The surface in question is a set of strands and flanking loops on the DUF3024 domain-containing protein of Vibrio brasiliensis, where acidic side chains mix with aromatic and other nonpolar ones. The binder is a 125-residue nanobody.

Target: MGLVSLLQRQVESRAQSICKMRNQNTPAELGKAGYEVTDDGVVFIKQHFLLDSSHCDYMDYIAKVSWNHQDNRWQLSIPHQTLYEEWVPYPFLPYSTDLTAIIREVDKDPKEMFWND

Starting binder: DVQLVESGGGSVQAGGSLRLSCAASGKIPDLYIMGWFRQAPGKEREGVAAGLSGSDITYYADSVKGRFTVSLDNAENTVYLQMNSLKPEDTALYYCAATFRRSVRFGDPENYDYWGQGTQVTVSS

Structure prediction before any mutation:
């Protein structure tokens, strides 16, 4: 119980930091980085606003980072291309015990599969 | 299968308040969007407000911004719409809607796959 709460706080803190950094460094017309909290991790999202509006008009789910209790590893997933409710492993780094490696992969987006900037 | 049940509609005088609620039941994933649409007689259904599970991201139509507040209770899969400073032009049949899609335009009814039966809100002068 305590370990799971600590892991959750860590991933939320890392998600917040990445979204802040990306939003400072990316033009607003390309969308705004954000995240949702889940029971076992976070989901990164991209928010699109009307040019003169503060309300989010449109959003995309980007990547899911979740803790797997059975394997004691972080899992990195992307949305299934055609099945709305499905997530599939990100093929270039699907799992790691190192949260920093997972977060760096999302942040740097070396395969251009997350943010589409 | 997902079912949406609205409640809280009714009649109120202009300037009054109402609180709508909508409970979702069935097989509901961790990530979902729920929102409110409304349709007045002779008009098209329009988006009112929406919220995401698991975050503070919300959508409001310009006509209700500052007067209406949407909130989501993830534990009960229930969305609320607090409607303050009501005007006669808010009179409509209010629908709860939900979507599990990964790319969503919040105010577009074609993006929502599940709908309630609607609850009437009437605001008199």
């Amino acid at each position: 119980m305590g370990l799971v709460s600590l892991l959750q706080r860590q991933v939320e803190s890392r998600a917040q930091s990445i979204c802040k950094m990306r939003n400072q460094n990316t033009p607003a017309e390309l969308g705004k980085a954000g995240y949702e909290v889940t029971d076992d991790g976070v989901v990164f999202i991209k928010q699109h606003f009307l040019l003169d509006s503060s309300h989010c008009d449109y959003m995309d789910y980007i990547a899911k980072v979740s803790w797997n209790h059975q394997d004691n590893r972080w899992q990195l997933s992307i949305p299934h291309q055609t099945l709305y409710e499905e997530w599939v492993p990100y093929p270039f780094l699907p799992y790691s015990t190192d949260l920093t490696a997972i977060i760096r992969e999302v942040d740097k987006d070396p395969k251009e599969m997350f943010w589409n900037d | 299968d997902v079912q949406l049940v609205e409640s809280g509609g009714g009649s109120v005088q202009a300037g009054g308040s109402l609180r709508l609620s909508c409970a979702a039941s069935g097989k509901i994933p961790d990530l979902y969007i729920m929102g409110w649409f409304r349709q007045a007689p002779g008009k098209e259904r329009e988006g009112v407000a929406a919220g995401l599970s698991g975050s503070d991201i919300t959508y409001y139509a310009d006509s209700v911004k500052g007067r209406f507040t949407v909130s989501l209770d993830n534990a009960e899969n229930t969305v609320y719409l607090q409607m303050n400073s009501l005007k006669p032009e808010d009179t409509a049949l209010y629908y709860c809607a939900a979507t599990f899609r990964r790319s969503v335009r919040f105010g577009d009814p074609e993006n929502y796959d599940y709908w309630g039966q609607g609850t009437q809100v009437t605001v008199s002068s």

All structures and outcomes here are computed rather than measured, with each effect judged by comparing predicted interfaces. Numbering is sequential along each chain, not an antibody scheme. Every replacement is made in the binder, on the best design so far, which I call the reference.

Trial 1 combines Y32→P in CDR1, G54→N in CDR2 and F106→I in CDR3. The starting binder has no reliable pose, so its contacts are unknown. The new form is predicted to perform far better and becomes the reference. I106 pairs its backbone with target D57, while P32 only grazes target Y61 and N54 grazes target E36. These sparse contacts do not reveal which replacement matters.

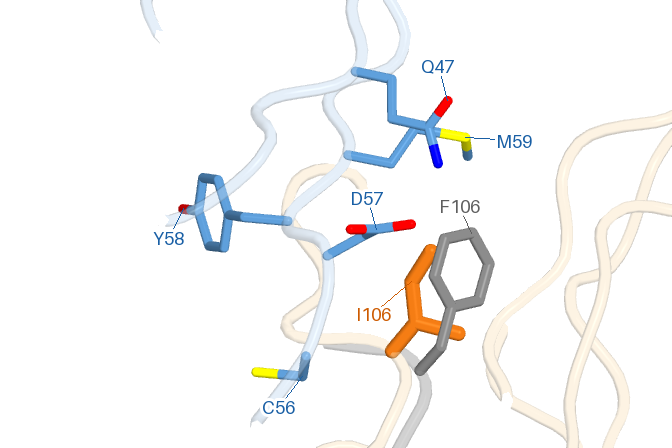
F106→I near target C56, D57, Y58 and M59, with the old side chain gray, the new one orange and target residues blue. Throughout, dashed lines are the polar contacts of just the one model drawn; some don't hold up in repeat predictions, and the text doesn't count them.

Trial 2 makes S103→M, R105→Y and D113→L in CDR3. S103 and R105 lie against target Y58, S103 also hydrogen bonds to target D60, and D113 brushes target Y84. For predicted binding, the set is very harmful. No dependable pose remains; losing serine's hydroxyl beside target D60 is one possible cause.

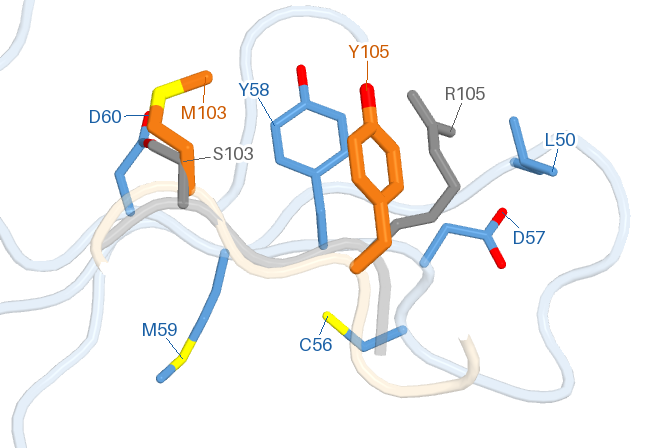
S103→M and R105→Y near target D57, Y58, M59 and D60.

Trial 3 brings L31→P, L52→I and, again, D113→L. In CDR1, L31 rests on target E36, T38 and V43, with a backbone hydrogen bond to target Y61. In CDR2, L52 meets target E36, M59 and Y61. In the model, this combination seems strongly unfavorable, and the binder cannot be placed with confidence. Proline and the beta-branched isoleucine could each distort a fitted loop, though neither is tested alone.

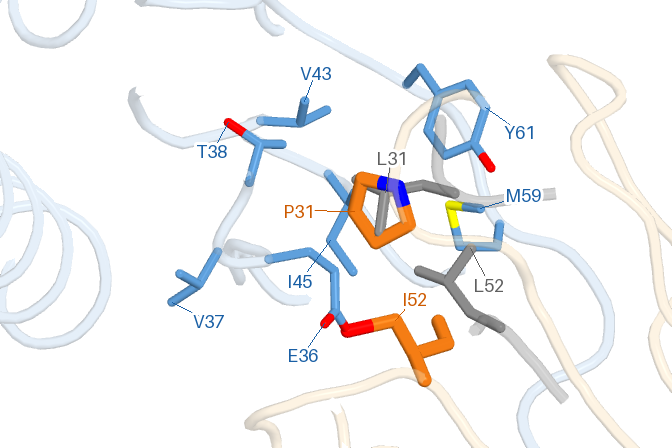
L31→P and L52→I near target E36, T38, V43, M59 and Y61.

Trial 4 introduces R102→L, R105→N and I106→F in CDR3. R102 pairs backbones with target Y61, touches target P79 and hydrogen bonds to the backbone of target Y84. R105 lies on target Y58, and I106 holds target D57 through its backbone. With these replacements, the target is expected to find the binder a tighter partner, and all three enter the reference.

L102 now pairs backbones with both target Y61 and Y84 and nestles among target Y61, P79, E85 and W87. N105 stays on target Y58. The restored F106 keeps the backbone bond and spreads across target C56 through M59. Elsewhere, binder S53 gains hydrogen bonds to target E36, and binder D30 loses a salt bridge to target K64. Better nonpolar packing at both ends of this CDR3 stretch is a plausible reason, but the credit belongs to the group.

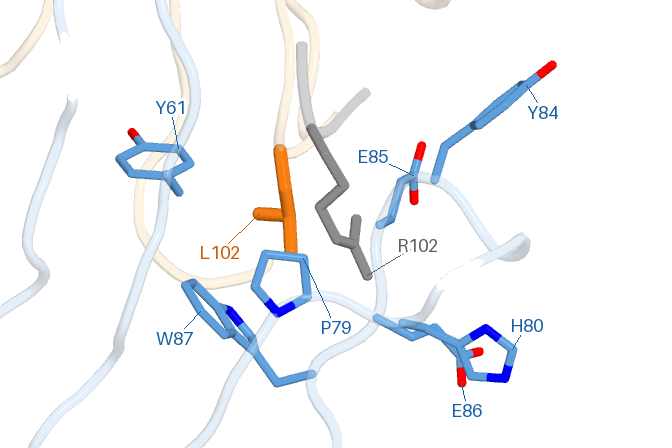
R102→L among target Y61, P79, Y84, E85 and W87.

Trial 5 is L52→R alone, at the leucine touching target E36, M59 and Y61. This form is predicted to perform far worse than the reference. Arginine makes a salt bridge with target E36 and a hydrogen bond to target Y61, while binder S53 loses its bonds to target E36. The new bonds look attractive, but they probably cannot repay the cost of stripping water from a large charged group beside target M59.

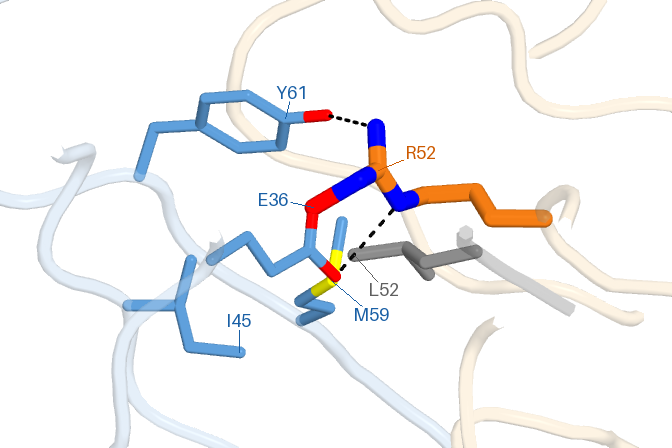
L52→R beside target E36, I45, M59 and Y61.

Trial 6 combines L31→N, R101→Y and L102→F. L31 covers target E36, T38, V43 and Y61, R101 in CDR3 leans on target Y84, and L102 fills the site between target Y61 and W87. For computed binding, the trio is very damaging, leaving no trustworthy pose. A polar residue at 31 or a rigid ring at 102 could spoil the packing, and position 101 may contribute too.

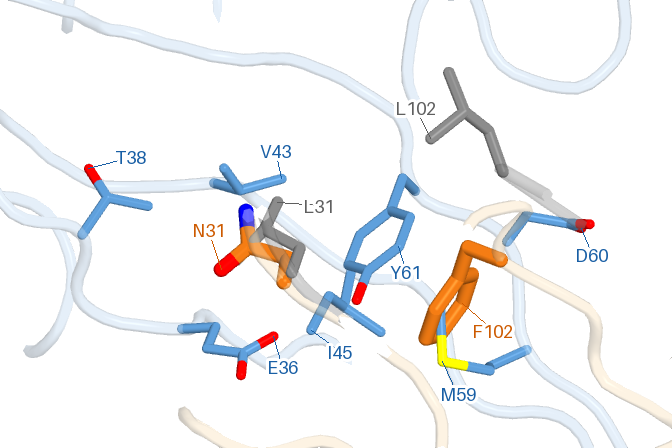
L102→F and L31→N, laid onto the earlier design's pose, with target E36, T38, V43 and Y61.

Trial 7 makes S53→R, L102→Y and V104→L. S53 in CDR2 hydrogen bonds to target E36, L102 pairs with target Y61 and Y84, and V104 in CDR3 pairs backbones with target M59. Placed in the reference, these seem highly unfavorable to modelled binding. No convincing pose emerges. All three side chains grow, so crowding is a reasonable guess.

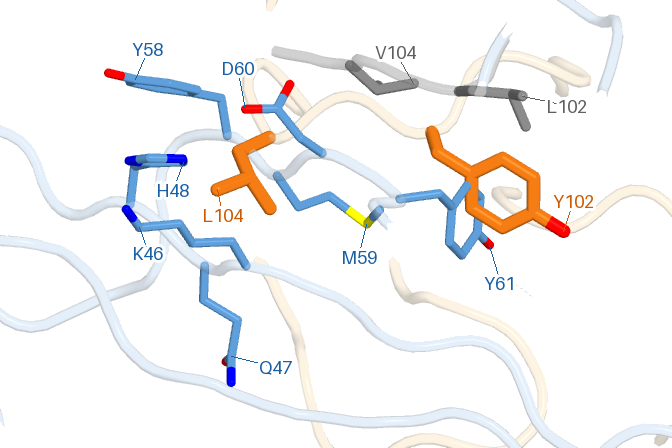
L102→Y and V104→L, laid onto the earlier design's pose, with target Y58, M59, D60 and Y61.

Trial 8 isolates L102→Y, replacing the leucine held among target Y61, P79, E85 and W87. The target is predicted to find this a much looser partner. Tyrosine actually touches more of the site and hydrogen bonds to target W87 and the backbones of target E85 and E86. However, backbone pairing with target Y84 disappears. The ring may be too large to sit where leucine does, so its extra contacts could come at the price of a poorer fit.

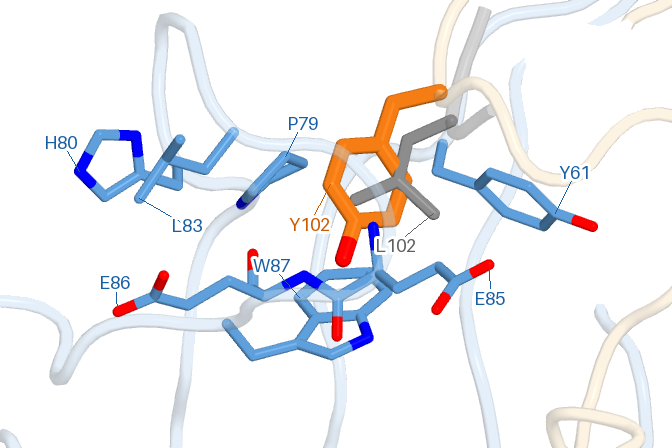
L102→Y among target Y61, P79, E85, E86 and W87.

Trial 9 joins D56→E and Y59→N in CDR2 with L102→I. D56 has no lasting contact, Y59 rests on target H55, and L102 sits as before. This form performs far worse than the reference in the prediction. E56 stays unengaged, and N59 hydrogen bonds to the backbone of target C56. I102 touches target Y61, P79 and Y84, but loses target E85 and W87 and the backbone pairing with target Y84. That suggests shape matters at 102 as well as hydrophobicity, although the lost ring at binder position 59 may share the blame.

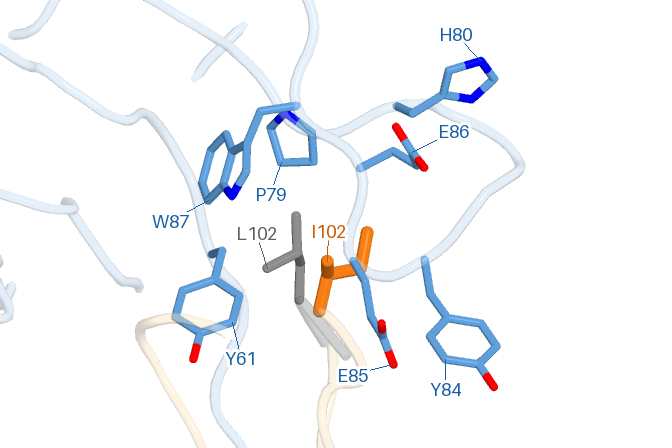
L102→I among target Y61, P79, Y84, E85 and W87.

Trial 10 introduces N54→R, F100→W and S103→L. N54 skims target Y35 and E36, F100 in CDR3 lies against target E85, and S103 hydrogen bonds to target D60. For predicted binding, the combination is severely harmful. R54 engages target E36 and V37 and forms a salt bridge with target D39, but W100 scarcely reaches target E85. L103 meets target Y58 and D60 without the hydrogen bond. Covering a carboxylate with a side chain that cannot bond to it may be part of the cost.

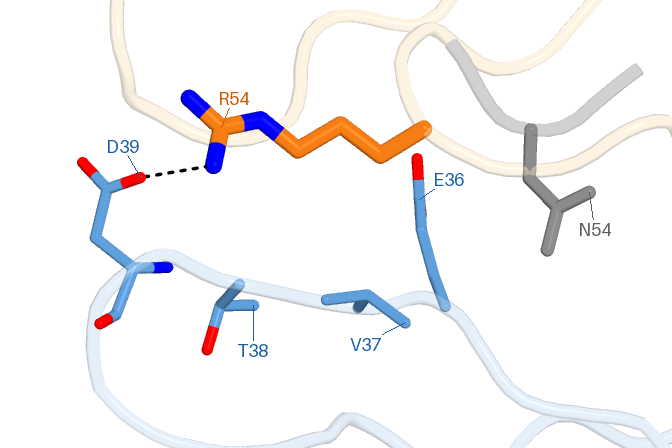
N54→R, with the old binder laid onto the new pose, near target E36, V37, T38 and D39.

Trial 11 is F106→W, at the ring spanning target C56 through M59. It seems unfavorable to modelled binding, though less drastically. Tryptophan keeps the pairing with target D57 and adds a hydrogen bond to the backbone of target C56, but gives up packing against target C56, Y58 and M59. The larger ring probably cannot lie as snugly along the strand.

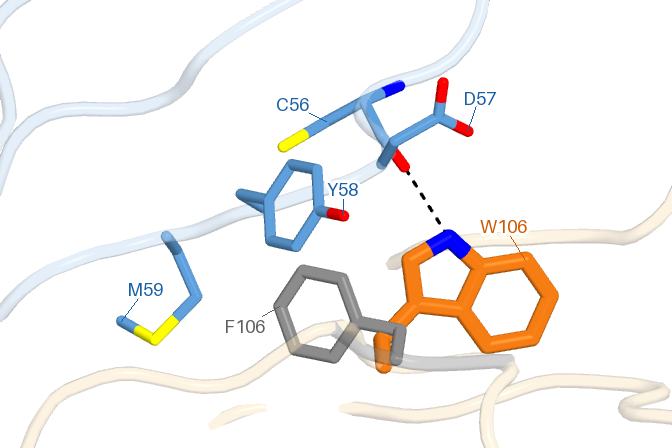
F106→W beside target C56, D57, Y58 and M59.

Trial 12 makes I33→E in CDR1, where isoleucine contacts target M59 and Y61. With this built in, the target is expected to find the binder a far looser partner. Glutamate hydrogen bonds to target Y61 but leaves target M59 and sits close to target E36. Charge repulsion and lost nonpolar contact are the likely reasons.

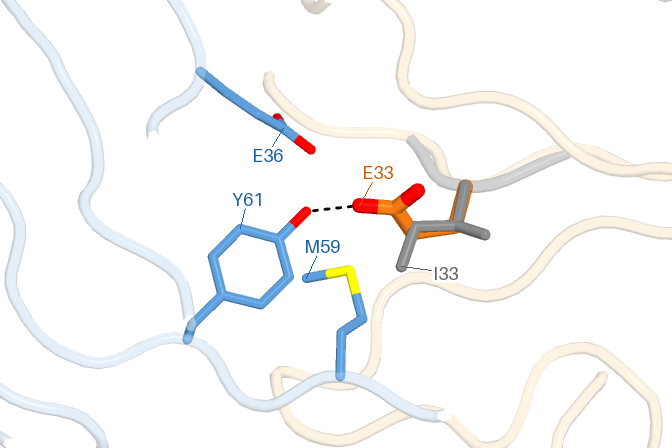
I33→E beside target E36, M59 and Y61.

Trial 13 is P32→Y in CDR1, where proline now has no consistent target contact. The tyrosine form is predicted to perform better and becomes the reference. Y32 only brushes target Y61, binder S55 takes over from S53 in bonding to target E36, and binder L52 loses touch with target Y61. These contacts do not clearly explain the gain. Since this restores the starting residue, it shows why members of a winning group deserve separate tests.

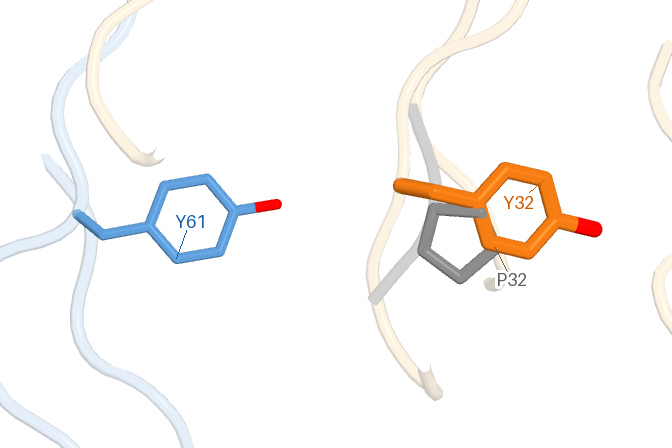
P32→Y beside target Y61.

Trial 14 combines D30→Y in CDR1 with N54→S and S55→F in CDR2. D30 sits near the like-charged target D39, N54 grazes target E36, and S55 hydrogen bonds to that same glutamate. For computed binding, the set is very harmful, and no reliable pose survives. The lost hydroxyl at 55, the added bulk or the loss of N54 could each be responsible.

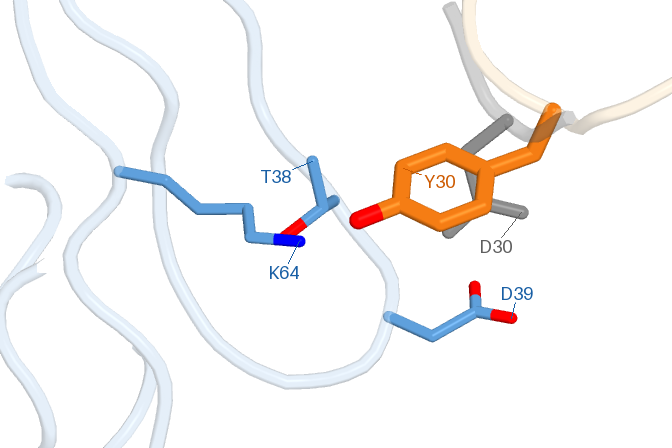
D30→Y near target T38, D39 and K64.

Trial 15 tests D30→S alone, removing the charge beside target D39. It seems inconsequential for predicted binding, so the reference keeps D30. Serine makes no persistent contact, which suggests that the repulsion there costs little.

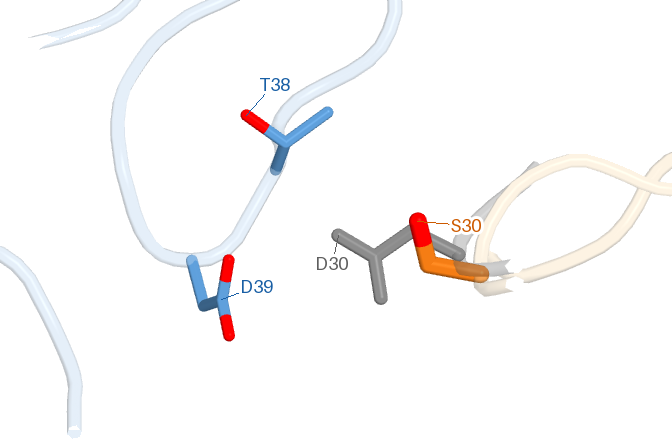
D30→S near target T38 and D39.

Trial 16 makes R101→Y, F106→M and Y114→H in CDR3. R101 leans on target Y84, F106 covers target C56 through M59, and Y114 just reaches target E85. The target is predicted to find this a much looser partner, with no credible pose. Losing the ring at 106 may matter, as may R101→Y, which also appears in trial 6, but neither is isolated.

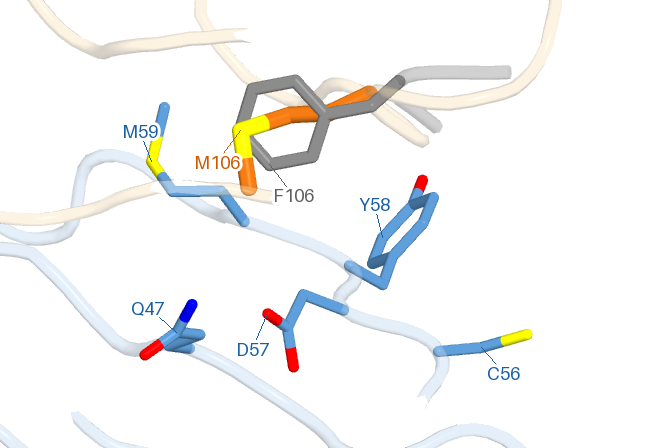
F106→M near target Q47, C56, D57, Y58 and M59.

The best design overall is the reference from trial 13. It has a confident predicted interface and is expected to bind far better than the start. Because positions 32 and 106 revert, it differs only by G54→N, R102→L and R105→N.

Final binder: DVQLVESGGGSVQAGGSLRLSCAASGKIPDLYIMGWFRQAPGKEREGVAAGLSNSDITYYADSVKGRFTVSLDNAENTVYLQMNSLKPEDTALYYCAATFRLSVNFGDPENYDYWGQGTQVTVSS

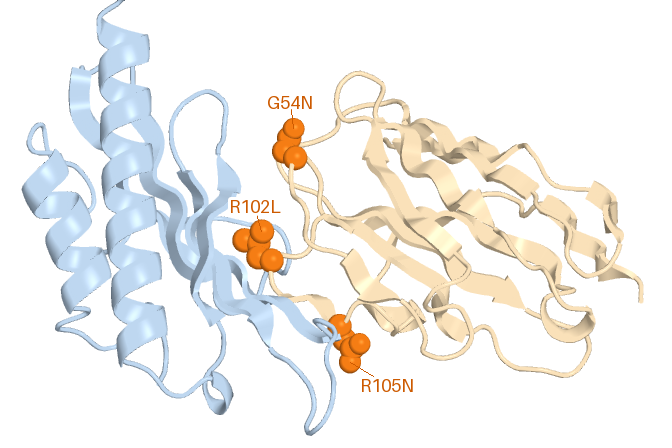
The whole final complex, with the target pale blue, the binder pale orange and side chains that differ from the start as orange spheres.

The predictions favor a CDR3 that lies along the target's strand, with binder L102, V104 and F106 pairing backbones with target Y61, M59 and D57, respectively. Leucine is the preferred side chain tried at 102, where it reaches target P79 and W87 and allows pairing with target Y84. Phenylalanine suits 106 better than tryptophan does. The best design also keeps a small hydroxyl at 103 for target Y58 and D60, and R101 against target Y84, although that evidence comes from grouped replacements.

From the other loops, the predictions favor aliphatic side chains at binder positions 33 and 52 near target M59, and probably at 31 over target V43, with a CDR2 serine bonding to target E36. They argue against charge at 33 or 52 and against enlarging 102 or 106, even when the replacement offers a new hydrogen bond or salt bridge.